The starting design is an 81-residue helical minibinder, modelled lying across the β-sheet of its target, the UPF0298 protein FE782_23335.

Target sequence: MIAERTGYIVWLHDAKPARNLDKYGSLHYVSRKMNYAVIYVNSDRAEETMKSIQRLPYVKKVERSYRSEIRTEYNSNMPDKTRFYSY

Starting design: GPDDDEVLNPSREPVELLAGNFRDKLEALRKQKHADKKKVDRLMKEIDRLVKASPSKKVLGQLPNIMASIMEQQAAVAAAN

Computed backbone of the complex, before any changes:
């Protein structure tokens, strides 16, 4: 069985302990410049895991964006002729 | 140094996730009376460019600058209200 993953943006008060987030899921990126991390967790426990992350003293805020999933699908109601690209 | 960011699992997923989050914030800003609509539009175009680029440490490193610009505009709108 293949479990789906959910991506979160974890905003931090302090990026030094951010590697500890590895125990909650797959840590993809840490920005020390802007104090955030990107982590992917199993979707079936995503809300429980997110709440655990939010309680950490070095975590400021956790956000989930459904827009990246919608962007990948890219407005399924439109024909491909609206495939956008920059000039 | 300025390249203190860590790319632990390079892929398109972090770029697309952050881009979606930033687009949501910019769409909310576009609706605000005091938002600088030209700046919002410019930031939207920068996001589009980064999403089309191949994922790399350089591309991921530009996303914090976009977020900083979004936060500055959010603060400017809040002060104007």
């Amino acid at each position: 069985m293949i479990a789906e993953r959910t991506g979160y943006i974890v905003w931090l008060h302090d990026a030094k302990p951010a590697r500890n987030l590895d125990k909650y899921g797959s840590l993809h990126y840490v920005s020390r410049k802007m104090n955030y991390a990107v982590i992917y967790v199993n979707s079936d426990r995503a809300e429980e895991t997110m709440k655990s992350i939010q309680r950490l003293p070095y975590v400021k805020k956790v956000e989930r964006s459904y827009r990246s999933e919608i962007r990948t699908e890219y407005n399924s109601n439109m024909p491909d002729k609206t495939r956008f690209y920059s000039y | 140094g300025p390249d203190d960011d860590e790319v632990l699992n390079p892929s398109r997923e972090p770029v697309e996730l952050l881009a979606g989050n930033f687009r949501d914030k910019l769409e909310a800003l576009r609706k605000q009376k005091h938002a600088d609509k030209k700046k919002v539009d410019r930031l939207m175009k920068e996001i589009d460019r980064l999403v089309k680029a191949s994922p790399s440490k350089k591309v991921l490193g530009q996303l914090p600058n976009i977020m900083a610009s979004i936060m500055e505009q959010q603060a400017a709108v809040a002060a104007a209200n």

The binder's N-terminal loop runs alongside a target strand, pairing backbone to backbone with His28 and Val30. Helix 1 lays Leu17 and Leu18 on the sheet around the target's Ile9, and helix 3 rests against the target's Trp11, Tyr29, Met34 and Tyr36. All structures and effects on binding described here are computed predictions, not laboratory measurements. Each mutant is compared with the parent, the best design up to that point.

The first substitution, P14V, replaces a helix 1 proline that leans on the target's His28. The mutant scores above the starting design and becomes the parent. Val14 keeps His28 and also reaches the target's Val38, while the binder's Leu18 picks up Tyr29. A branched side chain probably fits this patch of sheet better than the proline ring.

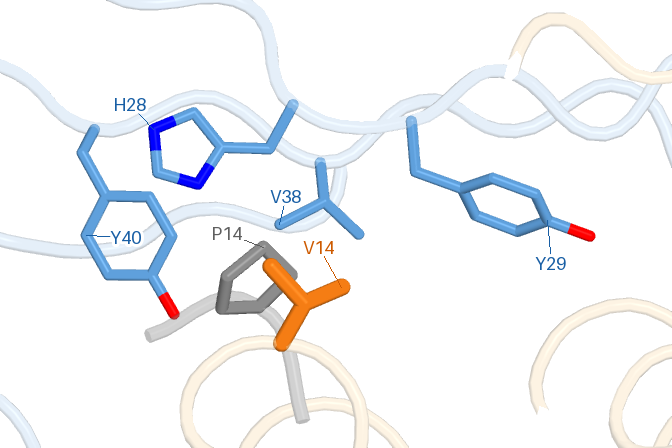
P14V, with the old side chain in gray, the new one in orange, and target residues His28, Tyr29, Val38 and Tyr40 in blue. The close-ups each come from a single predicted structure, whose polar contacts are dashed; some don't hold up in repeat predictions, and the text doesn't count them.

In helix 3, M71H changes a methionine that only grazes the target's Met34. This is predicted to be damaging, so Met71 stays. The histidine settles against the target's Trp11, but the binder's Leu17 loses Ile9. A rigid, polar ring may suit this greasy surface less well than a flexible methionine.

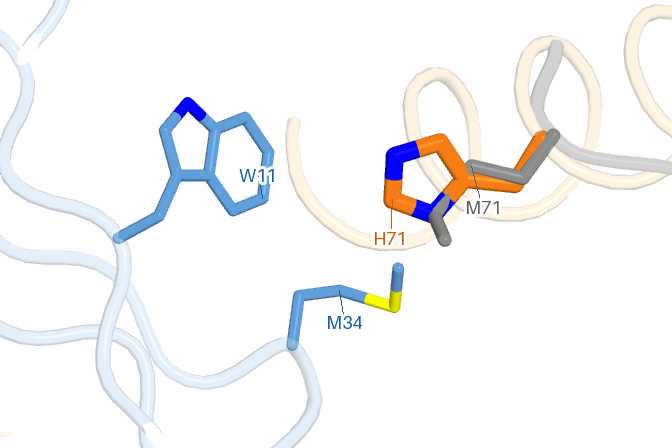
M71H beside the target's Trp11 and Met34.

A68R puts a long, charged side chain where alanine touches the target's Met34. Predicted affinity is essentially unchanged, and the parent is kept. Arg68 still contacts Met34, presumably through its aliphatic stem, and brings its charge near the target's Lys33 at no evident net cost.

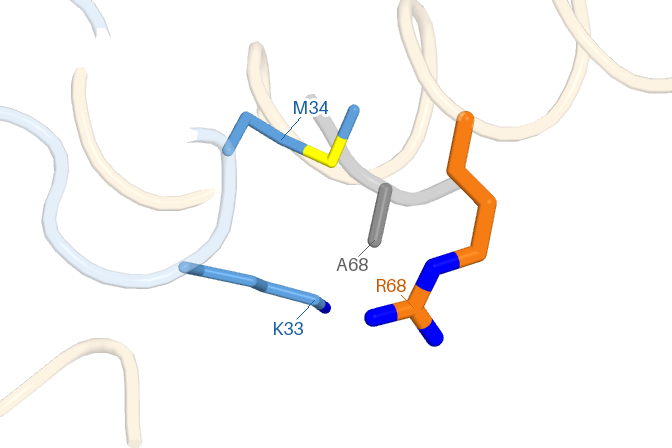
A68R with the target's Lys33 and Met34.

P64M replaces a helix 3 proline lying against the target's Lys33 and Met34. The mutant scores below the parent and is dropped. Met64 contacts Met34 and Tyr36, but the binder shifts, and its Asp5, Leu18 and Leu60 each lose an interaction with the target's Tyr29. The longer side chain seems to lever the binder out of position.

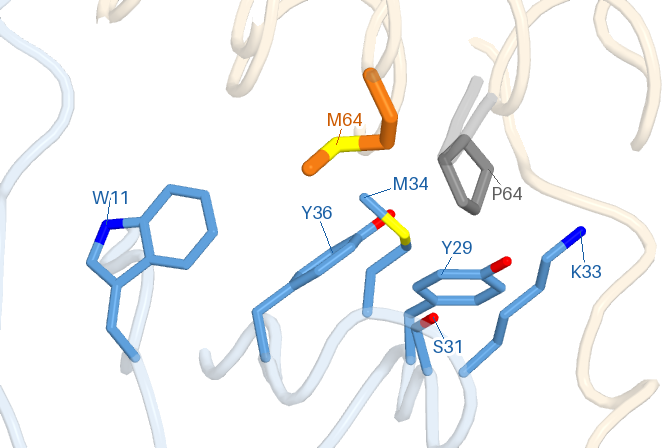
P64M among target residues including Tyr29, Lys33, Met34 and Tyr36.

Back in helix 1, E13V alters a glutamate that rests on the target's Tyr40 and hydrogen-bonds to it through the backbone. The substitution is computed to be unfavorable and is not kept. Valine preserves both interactions, so the contacts do not explain the result; the site may simply prefer a polar residue.

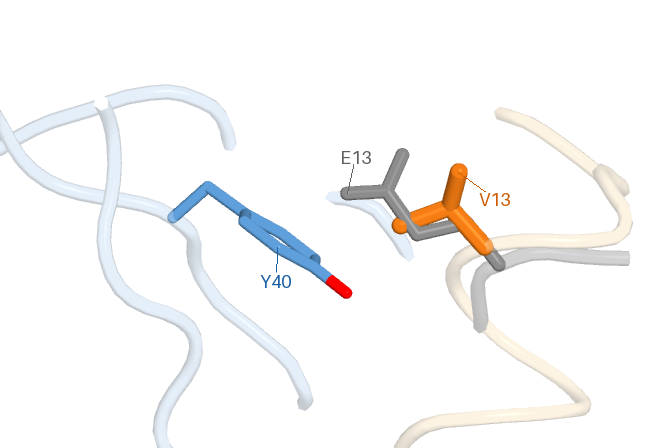
E13V next to the target's Tyr40.

L17F enlarges a leucine seated among the target's Gly7, Ile9, Val38 and Tyr40. Predicted affinity falls, and Leu17 remains. The ring trades Ile9 for Ser65, and its neighbors suffer: the binder's Val14 leaves Val38, while Glu13 and Asn21 lose their hydrogen bonds to Tyr40 and Glu63. Phenylalanine is probably too bulky to let helix 1 lie close to the sheet.

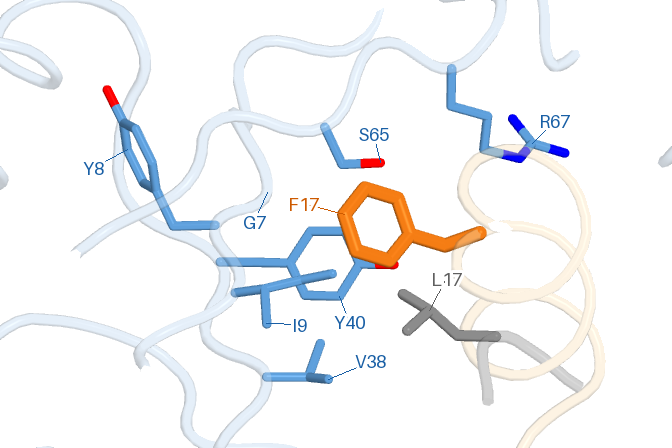
L17F with target residues including Gly7, Ile9, Val38, Tyr40 and Ser65.

In the N-terminal loop, E6V removes a glutamate that touches the target's Arg19 and Val30, pairs with the Val30 backbone and forms a salt bridge with Arg32. The change is predicted to be advantageous and is carried forward with P14V. Val6 gives up the salt bridge but retains both the backbone pairing and the side-chain contact with Val30. Valine favors extended conformations, which plausibly helps a segment that behaves as an extra strand.

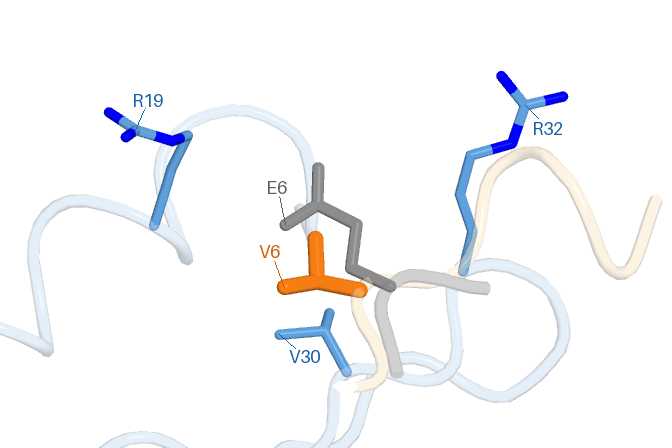
E6V with the target's Arg19, Val30 and Arg32.

P64A returns to the helix 3 proline, which in this parent contacts the target's Met34. Predicted affinity rises sharply, and this mutant becomes the parent. Ala64 itself only brushes the target's Tyr29, Ser31, Met34 and Tyr36, but the binder's Met67 gains Tyr36 and its Asp5 regains Ser31. The likely benefit is indirect: a small residue that favors a helix lets the surrounding side chains settle.

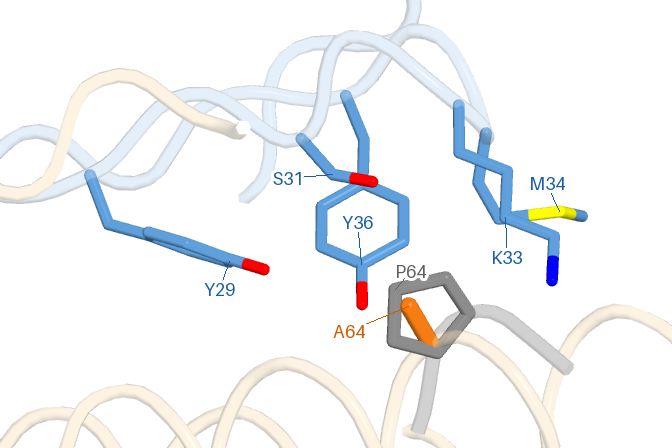
P64A facing the target's Tyr29, Ser31, Lys33, Met34 and Tyr36.

E13N puts a shorter, neutral, polar residue in place of the glutamate on the target's Tyr40. The mutant scores level with the parent and is not adopted. Asn13 keeps the backbone hydrogen bond but no longer rests on the tyrosine, suggesting that neither this contact nor the negative charge is essential.

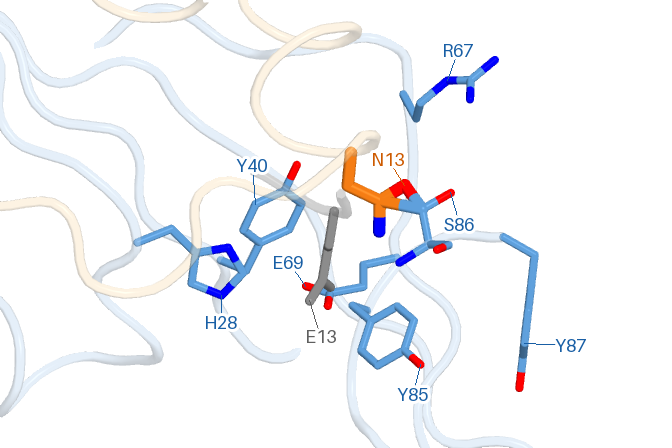
E13N with target residues including His28, Tyr40 and Arg67.

V14T introduces a hydroxyl where valine touches the target's His28 and Val38. It is predicted to be tolerated, without gain, so Val14 stays. Threonine hydrogen-bonds to His28 and still contacts Val38. The branched shape common to both residues appears to matter more than their polarity.

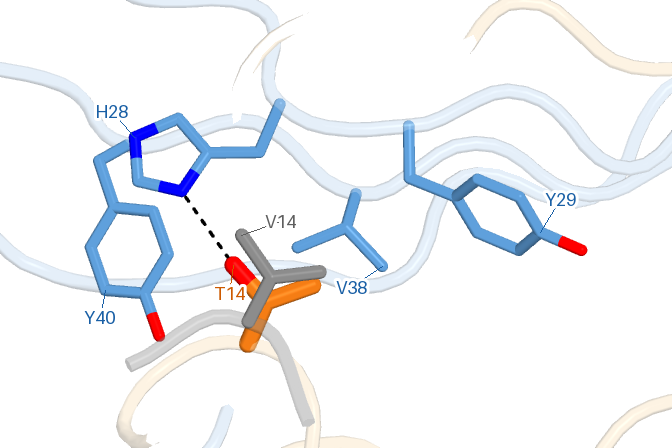
V14T beside the target's His28, Tyr29, Val38 and Tyr40.

D5G strips the side chain from a loop aspartate that lies along the target's Tyr29, Val30 and Ser31 and hydrogen-bonds to Tyr29 and the Arg32 backbone. Predicted affinity hardly moves, and the parent stands. Gly5 merely skims the target's Arg19, and the binder's Val6 loses its backbone pairing with Val30. However, the binder's Asp4 finds a salt bridge with Arg32, and Leu8 takes over from Val7 on Tyr29, so the loop may compensate by rearranging.

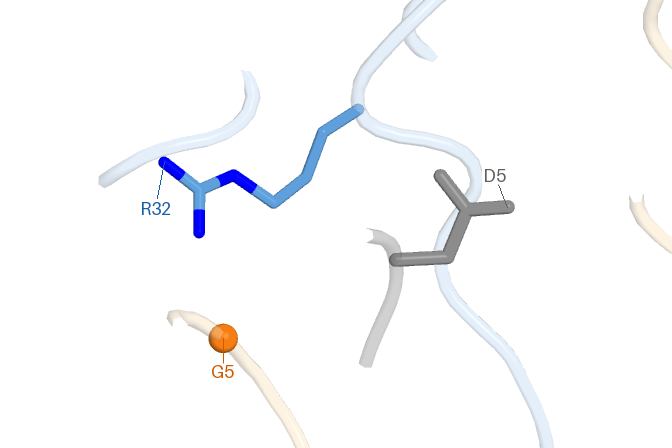
D5G near the target's Arg32, with the old binder superimposed on the new pose.

N21F replaces a helix 1 asparagine that touches the target's Ile9 and hydrogen-bonds to Glu63. The mutant scores below the parent and is set aside. Phe21 spreads over the target's Ile9, Trp11, Glu63 and Ser65, but the hydrogen bond to Glu63 is gone. Covering a carboxylate with a nonpolar ring probably costs more than the added contact returns.

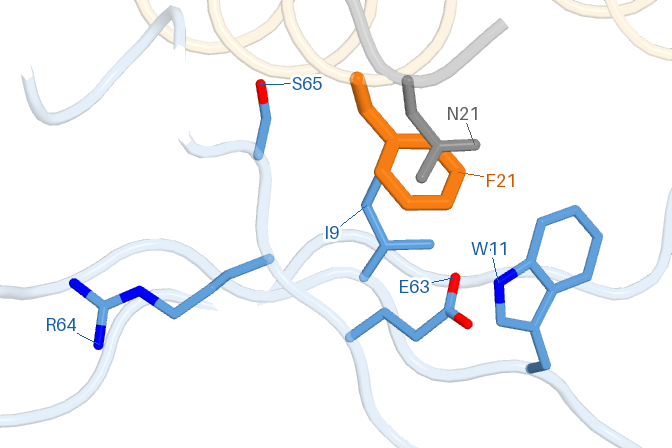
N21F with the target's Ile9, Trp11, Glu63, Arg64 and Ser65.

A64L adds hydrophobic bulk where alanine lightly meets the target's Tyr29, Ser31, Met34 and Tyr36. This is computed to be strongly unfavorable, and Ala64 is retained. Leu64 presses on Met34 and Tyr36, while the binder's Val6 loses its side-chain contacts with Arg19 and Val30. As with methionine here, a large residue seems to make local contacts at the expense of the overall fit.

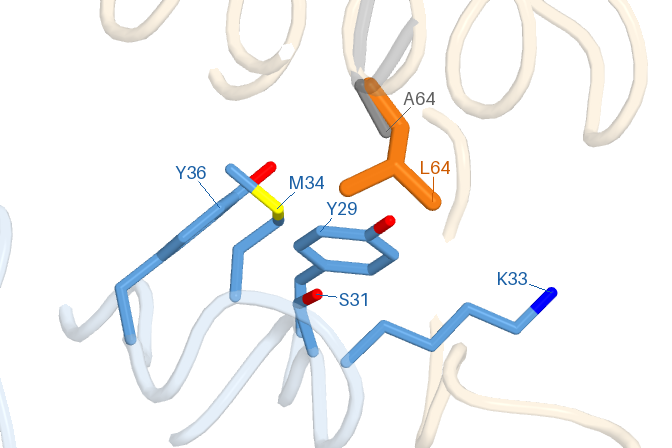
A64L among the target's Tyr29, Ser31, Lys33, Met34 and Tyr36, with the old binder superimposed on the new pose.

N21S shortens the asparagine that sits by the target's Ile9 and Glu63. The mutant scores about even with the parent, which is kept. Serine lets go of Ile9 but holds the hydrogen bond to Glu63. Taken with the phenylalanine result, this suggests that the position needs a compact polar partner for the glutamate.

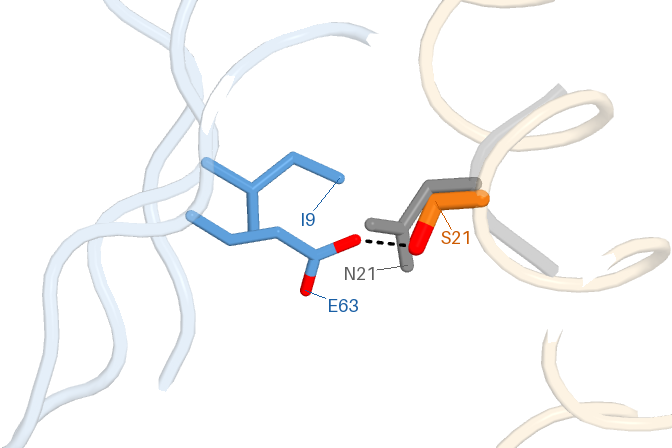
N21S beside the target's Ile9 and Glu63.

G20Y places a large ring on helix 1, where glycine makes only glancing contact with the target's Arg67. The substitution is predicted to be neutral and is not taken up. Tyr20 reaches the target's Tyr66, while the binder's Glu16 loses its backbone hydrogen bond to Arg67. There seems to be room here, but little reward for filling it.

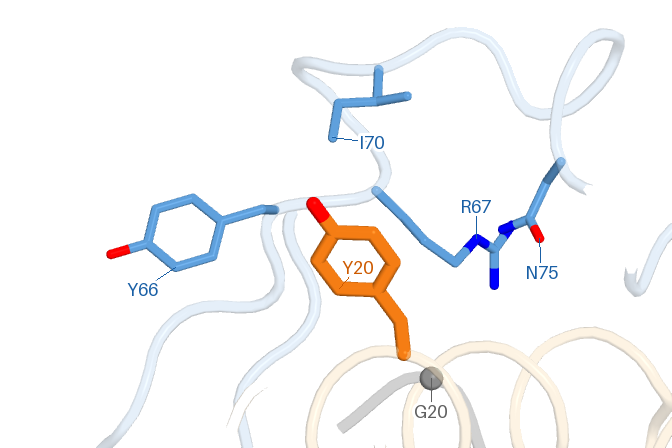
G20Y with the target's Tyr66, Arg67, Ile70 and Asn75.

E16D trims the glutamate whose backbone hydrogen-bonds to the target's Arg67. Predicted affinity holds steady, and the parent is unchanged. Asp16 has no persistent contact with the target, and the binder's Glu13 no longer rests on Tyr40, so both interactions look dispensable.

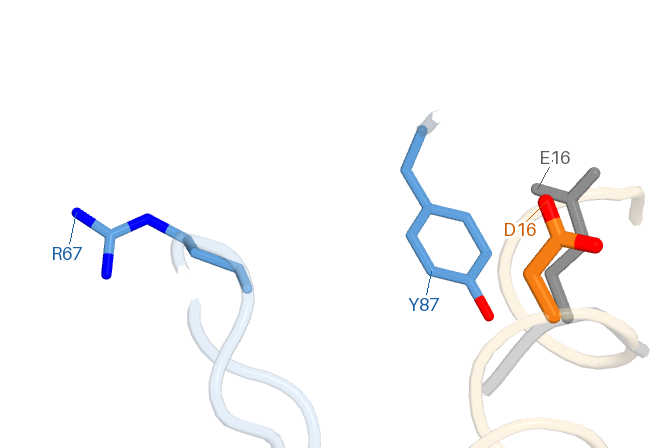
E16D near the target's Arg67 and Tyr87.

The best design overall carries P14V, E6V and P64A. It scores far above the starting design, and its interface is predicted with confidence.

Final design: GPDDDVVLNPSREVVELLAGNFRDKLEALRKQKHADKKKVDRLMKEIDRLVKASPSKKVLGQLANIMASIMEQQAAVAAAN

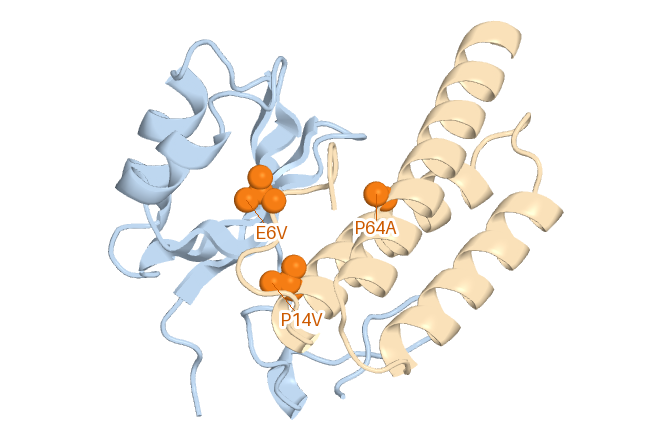
The whole final complex, with the target in pale blue, the binder in pale orange, and the side chains introduced by E6V, P14V and P64A as orange spheres.

The predictions favor a binder that extends this target's sheet and covers its face with closely fitting side chains of modest size. Along the edge, binder residues 6 to 9 pair with the backbone of the target's His28 and Val30, and valine is preferred at position 6 even at the price of a salt bridge. On the face, Leu17 and Leu18 cover the target's Ile9 and Val38. They are flanked by a small branched residue at 14, valine or threonine, and a compact hydrogen-bond donor at 21, asparagine or serine, for the target's Glu63. Position 13 fares better with glutamate or asparagine than with valine.

In helix 3, the strongest modelled preference is for alanine at 64, with Met67, Ala68 and Met71 gathered around the target's Met34. Binder positions 5, 16, 20 and 68 each accept the one substitution tried, without benefit. The predictions argue against proline at 14 or 64, histidine at 71, phenylalanine at 17 or 21, and, above all, a large side chain at 64.